The starting design was an antibody Fv modelled against a GIY-YIG domain-containing protein. All structures and binding effects described here came from computation, and none was measured.

Target sequence: MVKRYFPYKSDKAGKKFYIINNEDKKIYFGATGYEHFTEGHLDERRKLAYFSRHRNDKINDPNSSGFWSFRYLWLYPSYDQAYKKIIPILKLYHLV

Starting Fv: VH: QVQLQQSDAELVKPGASVKISCKASGYDFTDFFMHWVKQKPEQGLEWIGYIFPGVDEIKYNEKFKGKATLTADKSSSTAYMQLNSLTSEDSAVYFCKMHPPEYWGQGTTLTVSS VL: DIVMTQSQKFMSTSLGNRVSVTCKASQNVSTRVAWFQQKPGQSPKTLIYSASNRFSGVPDRFTGSGSGTDFTLTINNVQSEDLAEYFCQQTATQLQTFGGGTKLEIK

In silico complex, binder last:
Amino acid sequence: MVKRYFPYKSDKAGKKFYIINNEDKKIYFGATGYEHFTEGHLDERRKLAYFSRHRNDKINDPNSSGFWSFRYLWLYPSYDQAYKKIIPILKLYHLV
Amino acid sequence: QVQLQQSDAELVKPGASVKISCKASGYDFTDFFMHWVKQKPEQGLEWIGYIFPGVDEIKYNEKFKGKATLTADKSSSTAYMQLNSLTSEDSAVYFCKMHPPEYWGQGTTLTVSS
Amino acid sequence: DIVMTQSQKFMSTSLGNRVSVTCKASQNVSTRVAWFQQKPGQSPKTLIYSASNRFSGVPDRFTGSGSGTDFTLTINNVQSEDLAEYFCQQTATQLQTFGGGTKLEIK
């Protein structure tokens, strides 16, 4: 069974990941060709640069690609830590 | 459970400054946006700005630059908004608001009276 | 700035009726609209996020709809505790903006 609101590796060129929402739609995120903070880059300036480029968007909506890019790829230093921090947000939204 | 506890109502004179606090509990303070919103009966709700404590990101509505200063103390999970050079136009209820999702503090009434 | 307009400042209805509160955005905001309830003397409480998703603990009689520029909050089977002011908010841009509010009276 496919797990909803769980980051799977993408089956689509140009994107690193997708999640499946409660309407069974794939939400793709993470452009290929960028080094993300979660991939072991701990440069706070790159994190701030991401904020500057993307804060005008839906980084607070768990059904958006912006939310997952921000919290899964840029906010935390590893994929395991990132997902553990996302789960409480999903619970607050009652998506899991 | 998320809770945002704001400081008590303030009665102040024109020209003074005030610092309103918002103590957060029930979540990781450094991982969420903390917004501030002004409410006046005739003007409705106005967004003042946010702070994201985890990376010290602060953004202001241009209308409130110079009027409001947002800070946060990570060790006490408390956000602050200082309002300077107060006038009667600053009399309002001020809310802190967590995001995501949206949770509101109880509000702090500020009365600026000569 | 995206202007959010609630054309009805004041609405009056009876217990058990259906009421619809409308909100119009000055430009396309997709589904990035939230609805809040504010009872007299209280802070706002989230009802709807992303145009149509009910927040936790919100009764089924509250429904949200719309996308683009036109949004509606519908309250079915209006109850006495629904006496409040209702606001829309767009979150499509950094500078968040709110509708002017709609005060609901219950006869």

Numbering runs sequentially along each chain. H: and L: mark the antibody's heavy and light chains, and unprefixed residues belong to the target.

The heavy chain made most of the contacts. In CDR-H2, H:Phe52 lay against Phe51, Phe70 and Leu75, while H:Val55 met the helical residues Lys47, Leu48 and Phe51. In CDR-H1, H:Phe33 reached from Phe51 to the loop residues Ile59 and Asn60, H:Phe32 touched Ile89, and H:Asp28 and H:Asp31 paired with Lys85. CDR-H3 covered Asn60, Leu92 and Tyr93. The light chain added contacts with the loop around Lys58 and with Tyr93 and His94.

## Mutant 1: H:Val55Leu

H:Val55Leu, in CDR-H2, was predicted to be very helpful. Leucine met the same residues as valine had: Lys47, Leu48 and Phe51. The list of partners therefore did not explain the gain, but leucine is a carbon longer and branches farther from the backbone, so it probably fitted this largely nonpolar surface more closely. The mutant became the baseline.

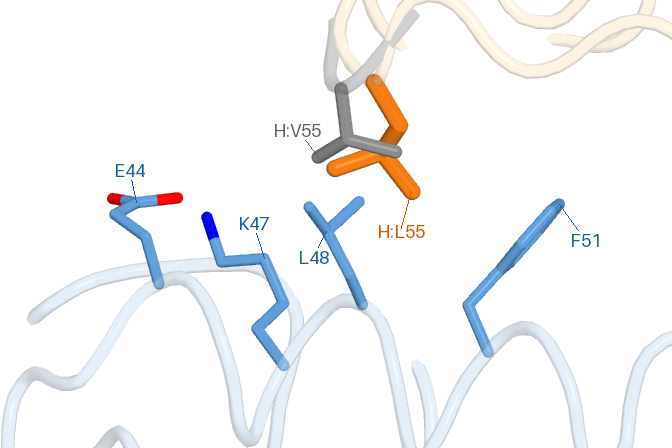
H:Val55Leu beside Glu44, Lys47, Leu48 and Phe51, with the old side chain in gray, the new one in orange and target residues in blue. Each close-up shows one of several predicted models, with close polar atoms joined by dashes; the text counts only contacts that most of the models share.

## Mutant 2: H:Met98Ile and L:Ser50His

Pairing H:Met98Ile in CDR-H3 with L:Ser50His in CDR-L2 had a negative predicted effect. The methionine had only grazed Leu92, and isoleucine made no lasting target contact. Histidine leaned on Asp61 and Tyr93, where serine had just brushed Asp61. Nearby contacts shifted both ways, with H:Phe32 gaining Leu92 and H:Phe52 losing Phe51. These changes offered no clear cause, and neither mutation was kept.

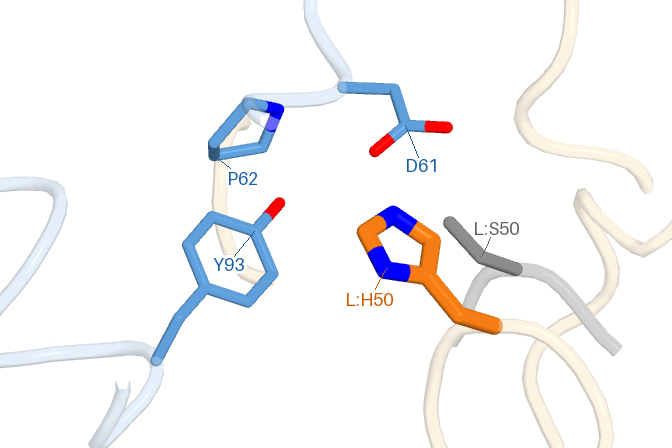
L:Ser50His with Asp61, Pro62 and Tyr93.

## Mutant 3: H:Leu55Ile and L:Ser56Gly

H:Leu55Ile together with L:Ser56Gly was predicted to be harmful. Isoleucine held on to Leu48 but lost Lys47 and Phe51, suggesting that a side chain branched next to the backbone, as valine also is, suited this spot less well. In CDR-L2, glycine gave up the serine's hydrogen bond to His94. Either loss could have mattered, and the baseline stood.

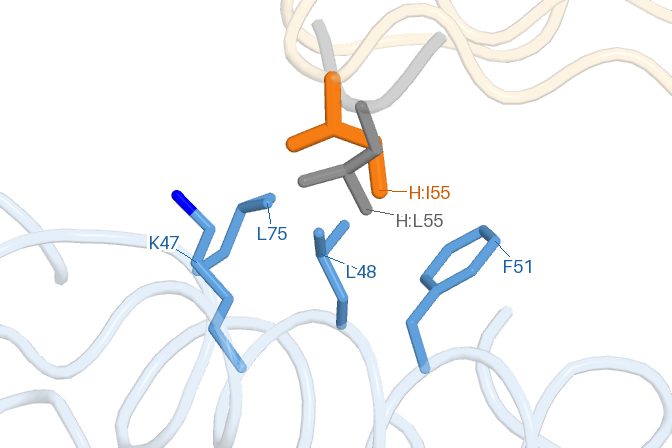
H:Leu55Ile among Lys47, Leu48, Phe51 and Leu75.

## Mutant 4: H:Leu55Met and L:Ser50Tyr

The combination of H:Leu55Met and L:Ser50Tyr was predicted to be harmless, though no improvement. Flexible, nonpolar methionine retained leucine's partners and also reached Phe70. Tyrosine, replacing a serine that scarcely met the target, hydrogen-bonded to the backbone of Asn60 and Asp61 and rested against Asp61, Pro62 and Tyr93. The wider footprint brought no net predicted gain, although opposing effects could have cancelled. The baseline was unchanged.

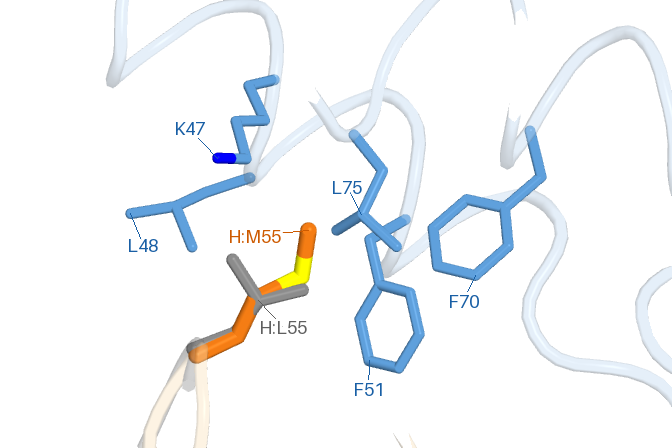
H:Leu55Met with Lys47, Leu48, Phe51, Phe70 and Leu75.

## Mutant 5: H:Asp28Ser and H:Phe52Leu

For H:Asp28Ser with H:Phe52Leu, the predicted effect was strongly negative. The mutant could not be placed reliably on the target, so its contacts were unknown. In the baseline, the aspartate had formed a salt bridge with Lys85, and the phenylalanine had sat among Phe51, Phe70 and Leu75. Serine lacks the charge and leucine the broad, flat ring, so both were plausible causes. The pair was dropped.

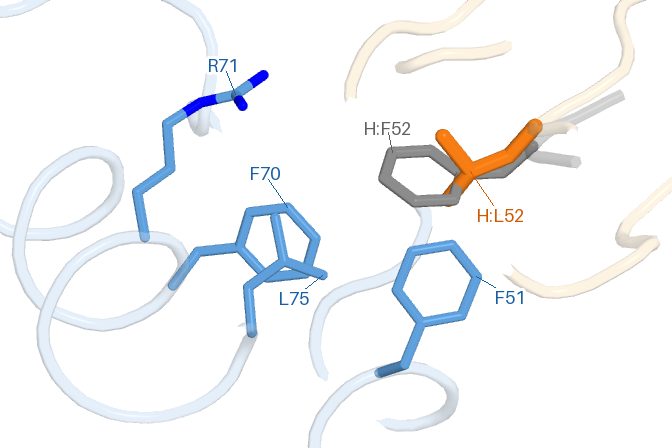
H:Phe52Leu near Phe51, Phe70, Arg71 and Leu75.

## Mutant 6: H:Leu55Trp

On its own, H:Leu55Trp was predicted to be very harmful. Tryptophan still touched Lys47, Leu48 and Phe51 and added Leu75, so lost partners were not the explanation. Its large, rigid indole may have been too bulky to settle well against the helix. Leucine stayed.

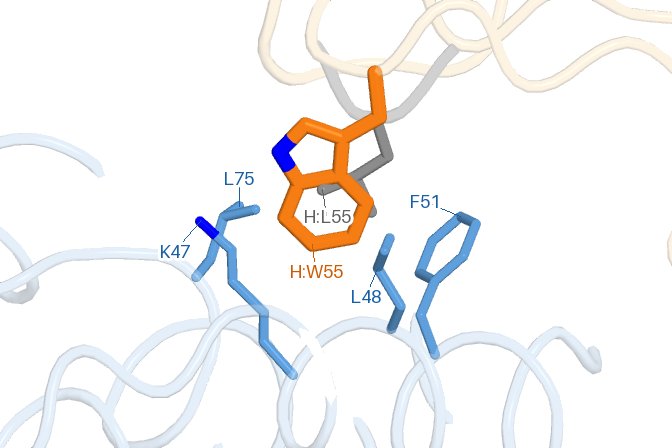
H:Leu55Trp against Lys47, Leu48, Phe51 and Leu75.

## Mutant 7: H:Phe32Thr and H:Pro100Gln

H:Phe32Thr and H:Pro100Gln had a large negative predicted effect, and no trustworthy binding pose emerged. The phenylalanine had covered Ile89, and the proline had nestled against Asn60 and Tyr93. Both replacements were more polar, and glutamine also removed proline's restraint on the CDR-H3 backbone. Lost nonpolar contact or a looser loop could have been responsible. Neither mutation was retained.

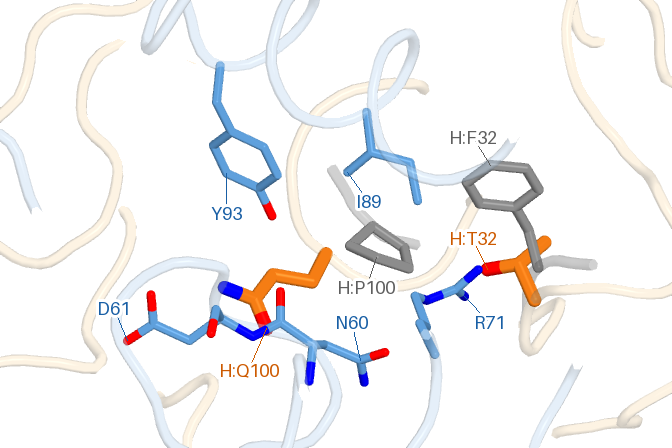
H:Pro100Gln and H:Phe32Thr, overlaid on the earlier design's pose, with Asn60, Asp61, Arg71, Ile89 and Tyr93.

## Mutant 8: H:Asp31Ala and H:Gly54Glu

Introducing H:Asp31Ala and H:Gly54Glu was predicted to be helpful. Alanine preserved the backbone hydrogen bond to Arg71 but gave up the aspartate's hydrogen bond and packing with Tyr76. Glutamate, where glycine had made no stable contact, lay along Leu75 and Tyr76, so Tyr76 in effect passed from CDR-H1 to CDR-H2.

Elsewhere, H:Phe32 gained Leu92 and H:Leu55 gained Phe70, while H:Phe33 lost Ile59 and H:Phe52 lost Phe51. The glutamate may have filled unused space, or removing the aspartate may have lowered the cost of burying a charge. Their shares could not be separated, and both entered the baseline.

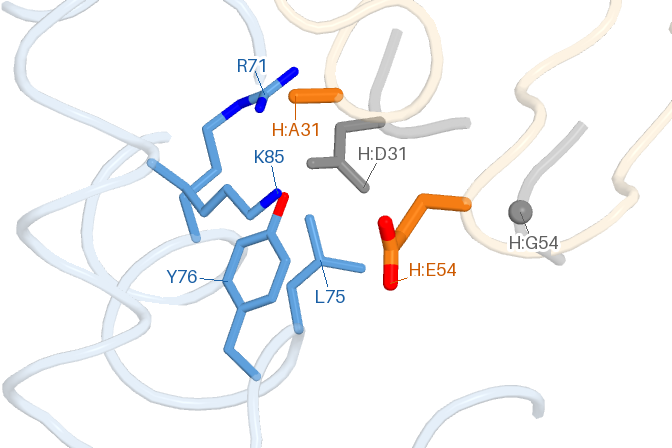
H:Asp31Ala and H:Gly54Glu with Arg71, Leu75, Tyr76 and Lys85.

## Mutant 9: H:Pro100Leu

The predicted effect of H:Pro100Leu was strongly negative. The new residue still touched Asn60, but a backbone hydrogen bond to Tyr93 replaced proline's packing there. Its neighbour H:His99 lost a hydrogen bond to Asn60, and H:Leu55 slipped off Leu48. Since leucine is also nonpolar, proline's value probably lay in its compact ring and the shape it imposed on CDR-H3. The proline remained.

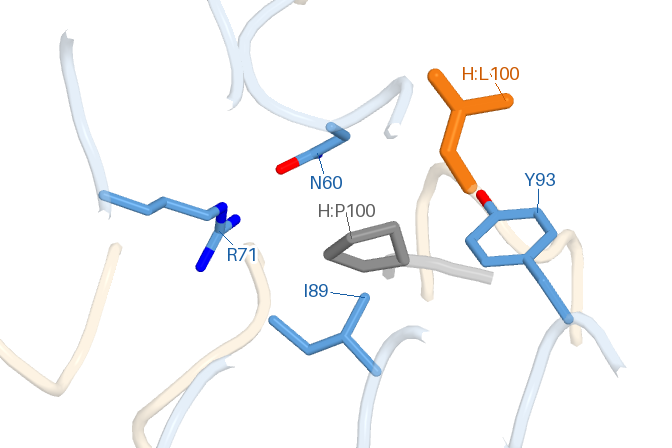
H:Pro100Leu with Asn60, Arg71, Ile89 and Tyr93.

## Mutant 10: H:Phe33Leu and H:Tyr103Phe

H:Phe33Leu plus H:Tyr103Phe was predicted to be very harmful. The ring at H:33 had spanned Phe51 and Asn60, whereas leucine held no consistent target contact. At H:103, phenylalanine met Leu92 just as tyrosine had. H:Glu54 also left Tyr76 and formed a salt bridge with Lys47. The lost ring at H:33 looked the likelier cause, though the pair did not prove it. Both were discarded.

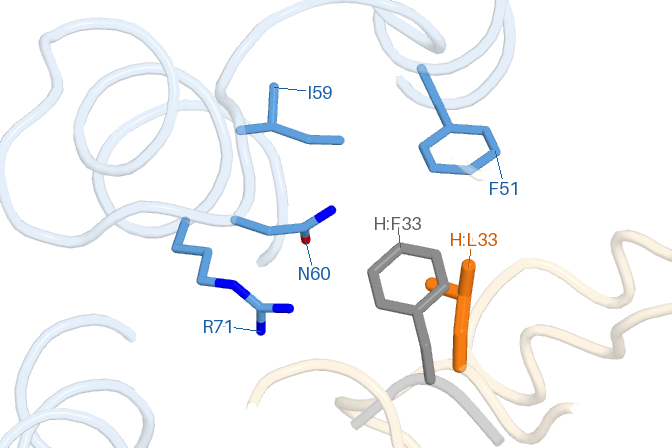
H:Phe33Leu near Phe51, Ile59, Asn60 and Arg71.

## Mutant 11: H:Tyr103Gly and L:Ser56Asn

With H:Tyr103Gly and L:Ser56Asn, the predicted effect was large and negative. Asparagine lay against His94 much as serine had, but glycine removed the ring that had covered Leu92. That loss, perhaps with added flexibility at the base of CDR-H3, was the more obvious explanation, although the asparagine could have contributed. The baseline stood.

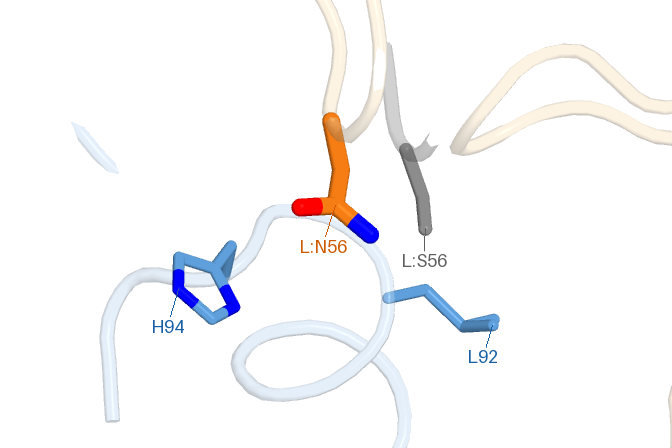
L:Ser56Asn beside Leu92 and His94.

## Mutant 12: H:Phe52Gln

The single mutation H:Phe52Gln was predicted to be highly harmful, leaving no dependable model of the complex. In the baseline, the ring had rested on Phe70 and Leu75, a hydrophobic surface poorly matched by a polar amide. Together with the earlier mutant carrying leucine here, this suggested a need for an aromatic side chain. Phenylalanine was kept.

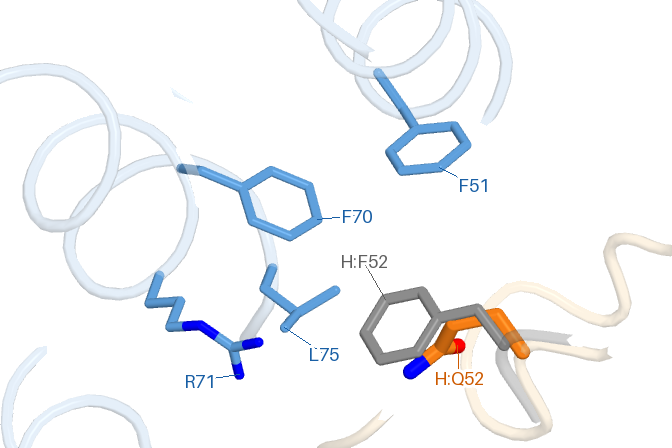
H:Phe52Gln with Phe51, Phe70, Arg71 and Leu75.

## Mutant 13: H:Tyr50Glu and H:Leu55Lys

H:Tyr50Glu and H:Leu55Lys, both in CDR-H2, had a negative predicted effect. Glutamate made a salt bridge with Arg55, which tyrosine had only skimmed. Lysine, however, lost leucine's packing against Lys47, Leu48, Phe51, Phe70 and Leu75, and put a positive charge near Lys47. That cost probably outweighed any benefit from the salt bridge, and neither mutation went forward.

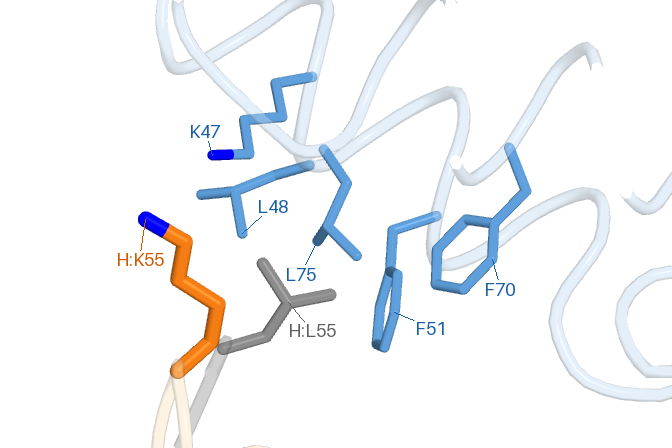
H:Leu55Lys among Lys47, Leu48, Phe51, Phe70 and Leu75.

## Mutant 14: H:Phe33Met

H:Phe33Met alone was predicted to be very harmful. Methionine kept the contact with Phe51 but not with Asn60. H:Phe52 traded Leu75 for Phe51, and L:Gln94 lost a hydrogen bond to Asn60. As with leucine earlier, a nonpolar chain apparently could not replace the ring bridging the target's helix and loop. The baseline kept its phenylalanine.

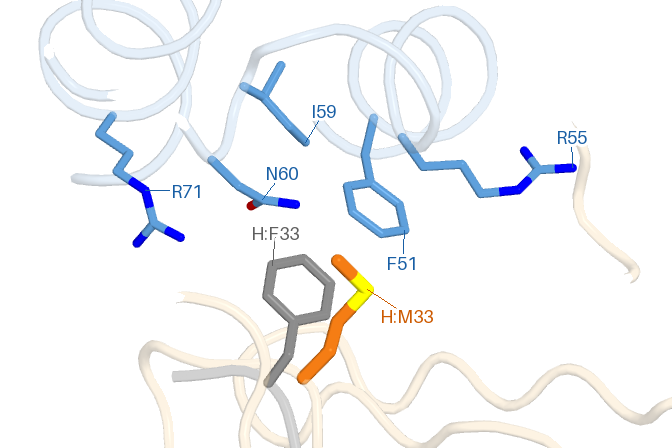
H:Phe33Met with Phe51, Arg55, Ile59, Asn60 and Arg71.

## Mutant 15: H:Glu57Asp and H:Lys59Ile

For H:Glu57Asp with H:Lys59Ile, both in CDR-H2, the predicted effect was positive. The shorter aspartate maintained glutamate's contact with Phe51 and its salt bridge with Arg55. Lysine had held a positive charge close to that arginine, whereas isoleucine lay against it. L:Gln94 lost its hydrogen bond to Asn60. Exchanging repulsion for packing was the simplest explanation for the gain, though the aspartate may have helped too. Both joined the baseline.

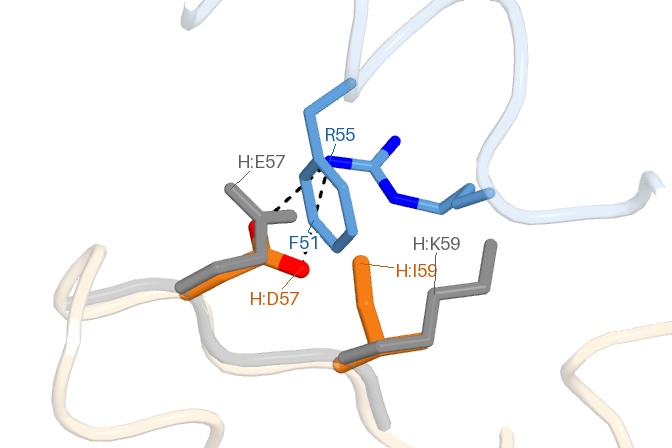
H:Glu57Asp and H:Lys59Ile beside Phe51 and Arg55.

## Mutant 16: H:Phe32Tyr and H:Pro100Tyr

H:Phe32Tyr combined with H:Pro100Tyr was predicted to be severely harmful, and its position on the target could not be resolved. The first mutation added a hydroxyl to a ring facing Ile89 and Leu92. The second put a bulky aromatic where proline had fitted against Asn60 and Tyr93. The earlier leucine result made losing the proline a likely cause, without clearing the hydroxyl. Neither was adopted.

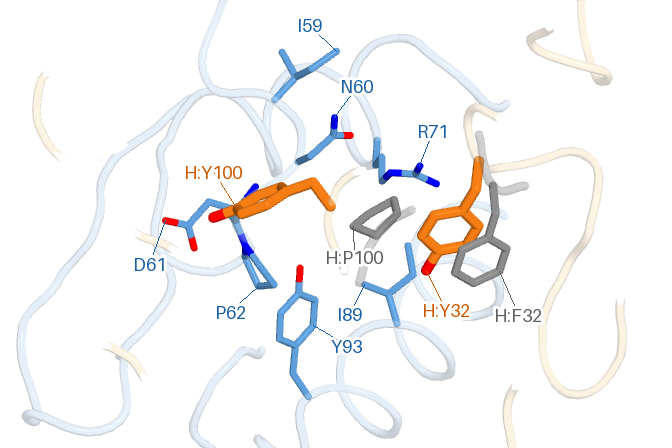
H:Pro100Tyr and H:Phe32Tyr, overlaid on the earlier design's pose, with Asn60, Asp61, Arg71, Ile89 and Tyr93.

## The resulting design

Mutant 15 was the best overall, carrying H:Asp31Ala, H:Gly54Glu, H:Val55Leu, H:Glu57Asp and H:Lys59Ile. Its interface was modelled with confidence, and it was predicted to bind far better than the starting Fv.

Final Fv: VH: QVQLQQSDAELVKPGASVKISCKASGYDFTAFFMHWVKQKPEQGLEWIGYIFPELDDIIYNEKFKGKATLTADKSSSTAYMQLNSLTSEDSAVYFCKMHPPEYWGQGTTLTVSS VL: DIVMTQSQKFMSTSLGNRVSVTCKASQNVSTRVAWFQQKPGQSPKTLIYSASNRFSGVPDRFTGSGSGTDFTLTINNVQSEDLAEYFCQQTATQLQTFGGGTKLEIK

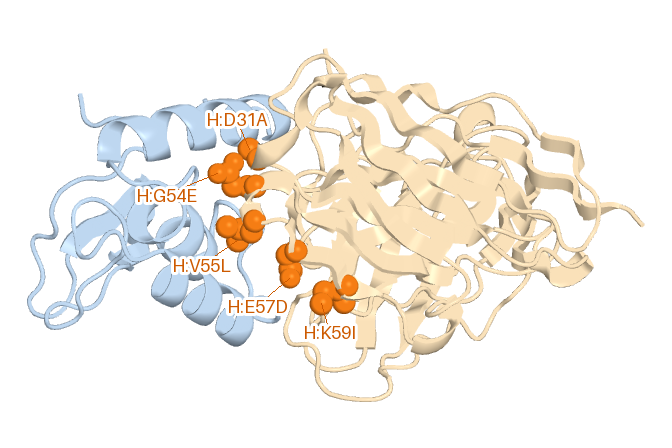
The whole final complex, with the target in pale blue, the binder in pale orange and side chains that differ from the start as orange spheres.

## What the target wanted

The predictions favored close nonpolar packing over Leu48, Phe51, Phe70 and Leu75. That meant phenylalanine at H:52, phenylalanine at H:33 spanning Phe51 and Asn60, and a medium-sized hydrophobic residue at H:55. Leucine served well there, and methionine seemed tolerable in the pair tested. Valine and tryptophan fared much worse, and mutants carrying isoleucine or lysine also fell short.

Around Ile89, Leu92 and Tyr93, they favored keeping proline at H:100 and, on the evidence of paired mutations only, phenylalanine at H:32 and an aromatic ring at H:103. At the edges, the preferred pairs were an acid at H:57 with an uncharged H:59 facing Arg55, and alanine at H:31 with glutamate at H:54 near Leu75 and Tyr76.

The changes to avoid, by these predictions, were removing the central rings or the H:100 proline, placing positive charge beside Lys47 or Arg55, and adding bulk simply to touch more of the target.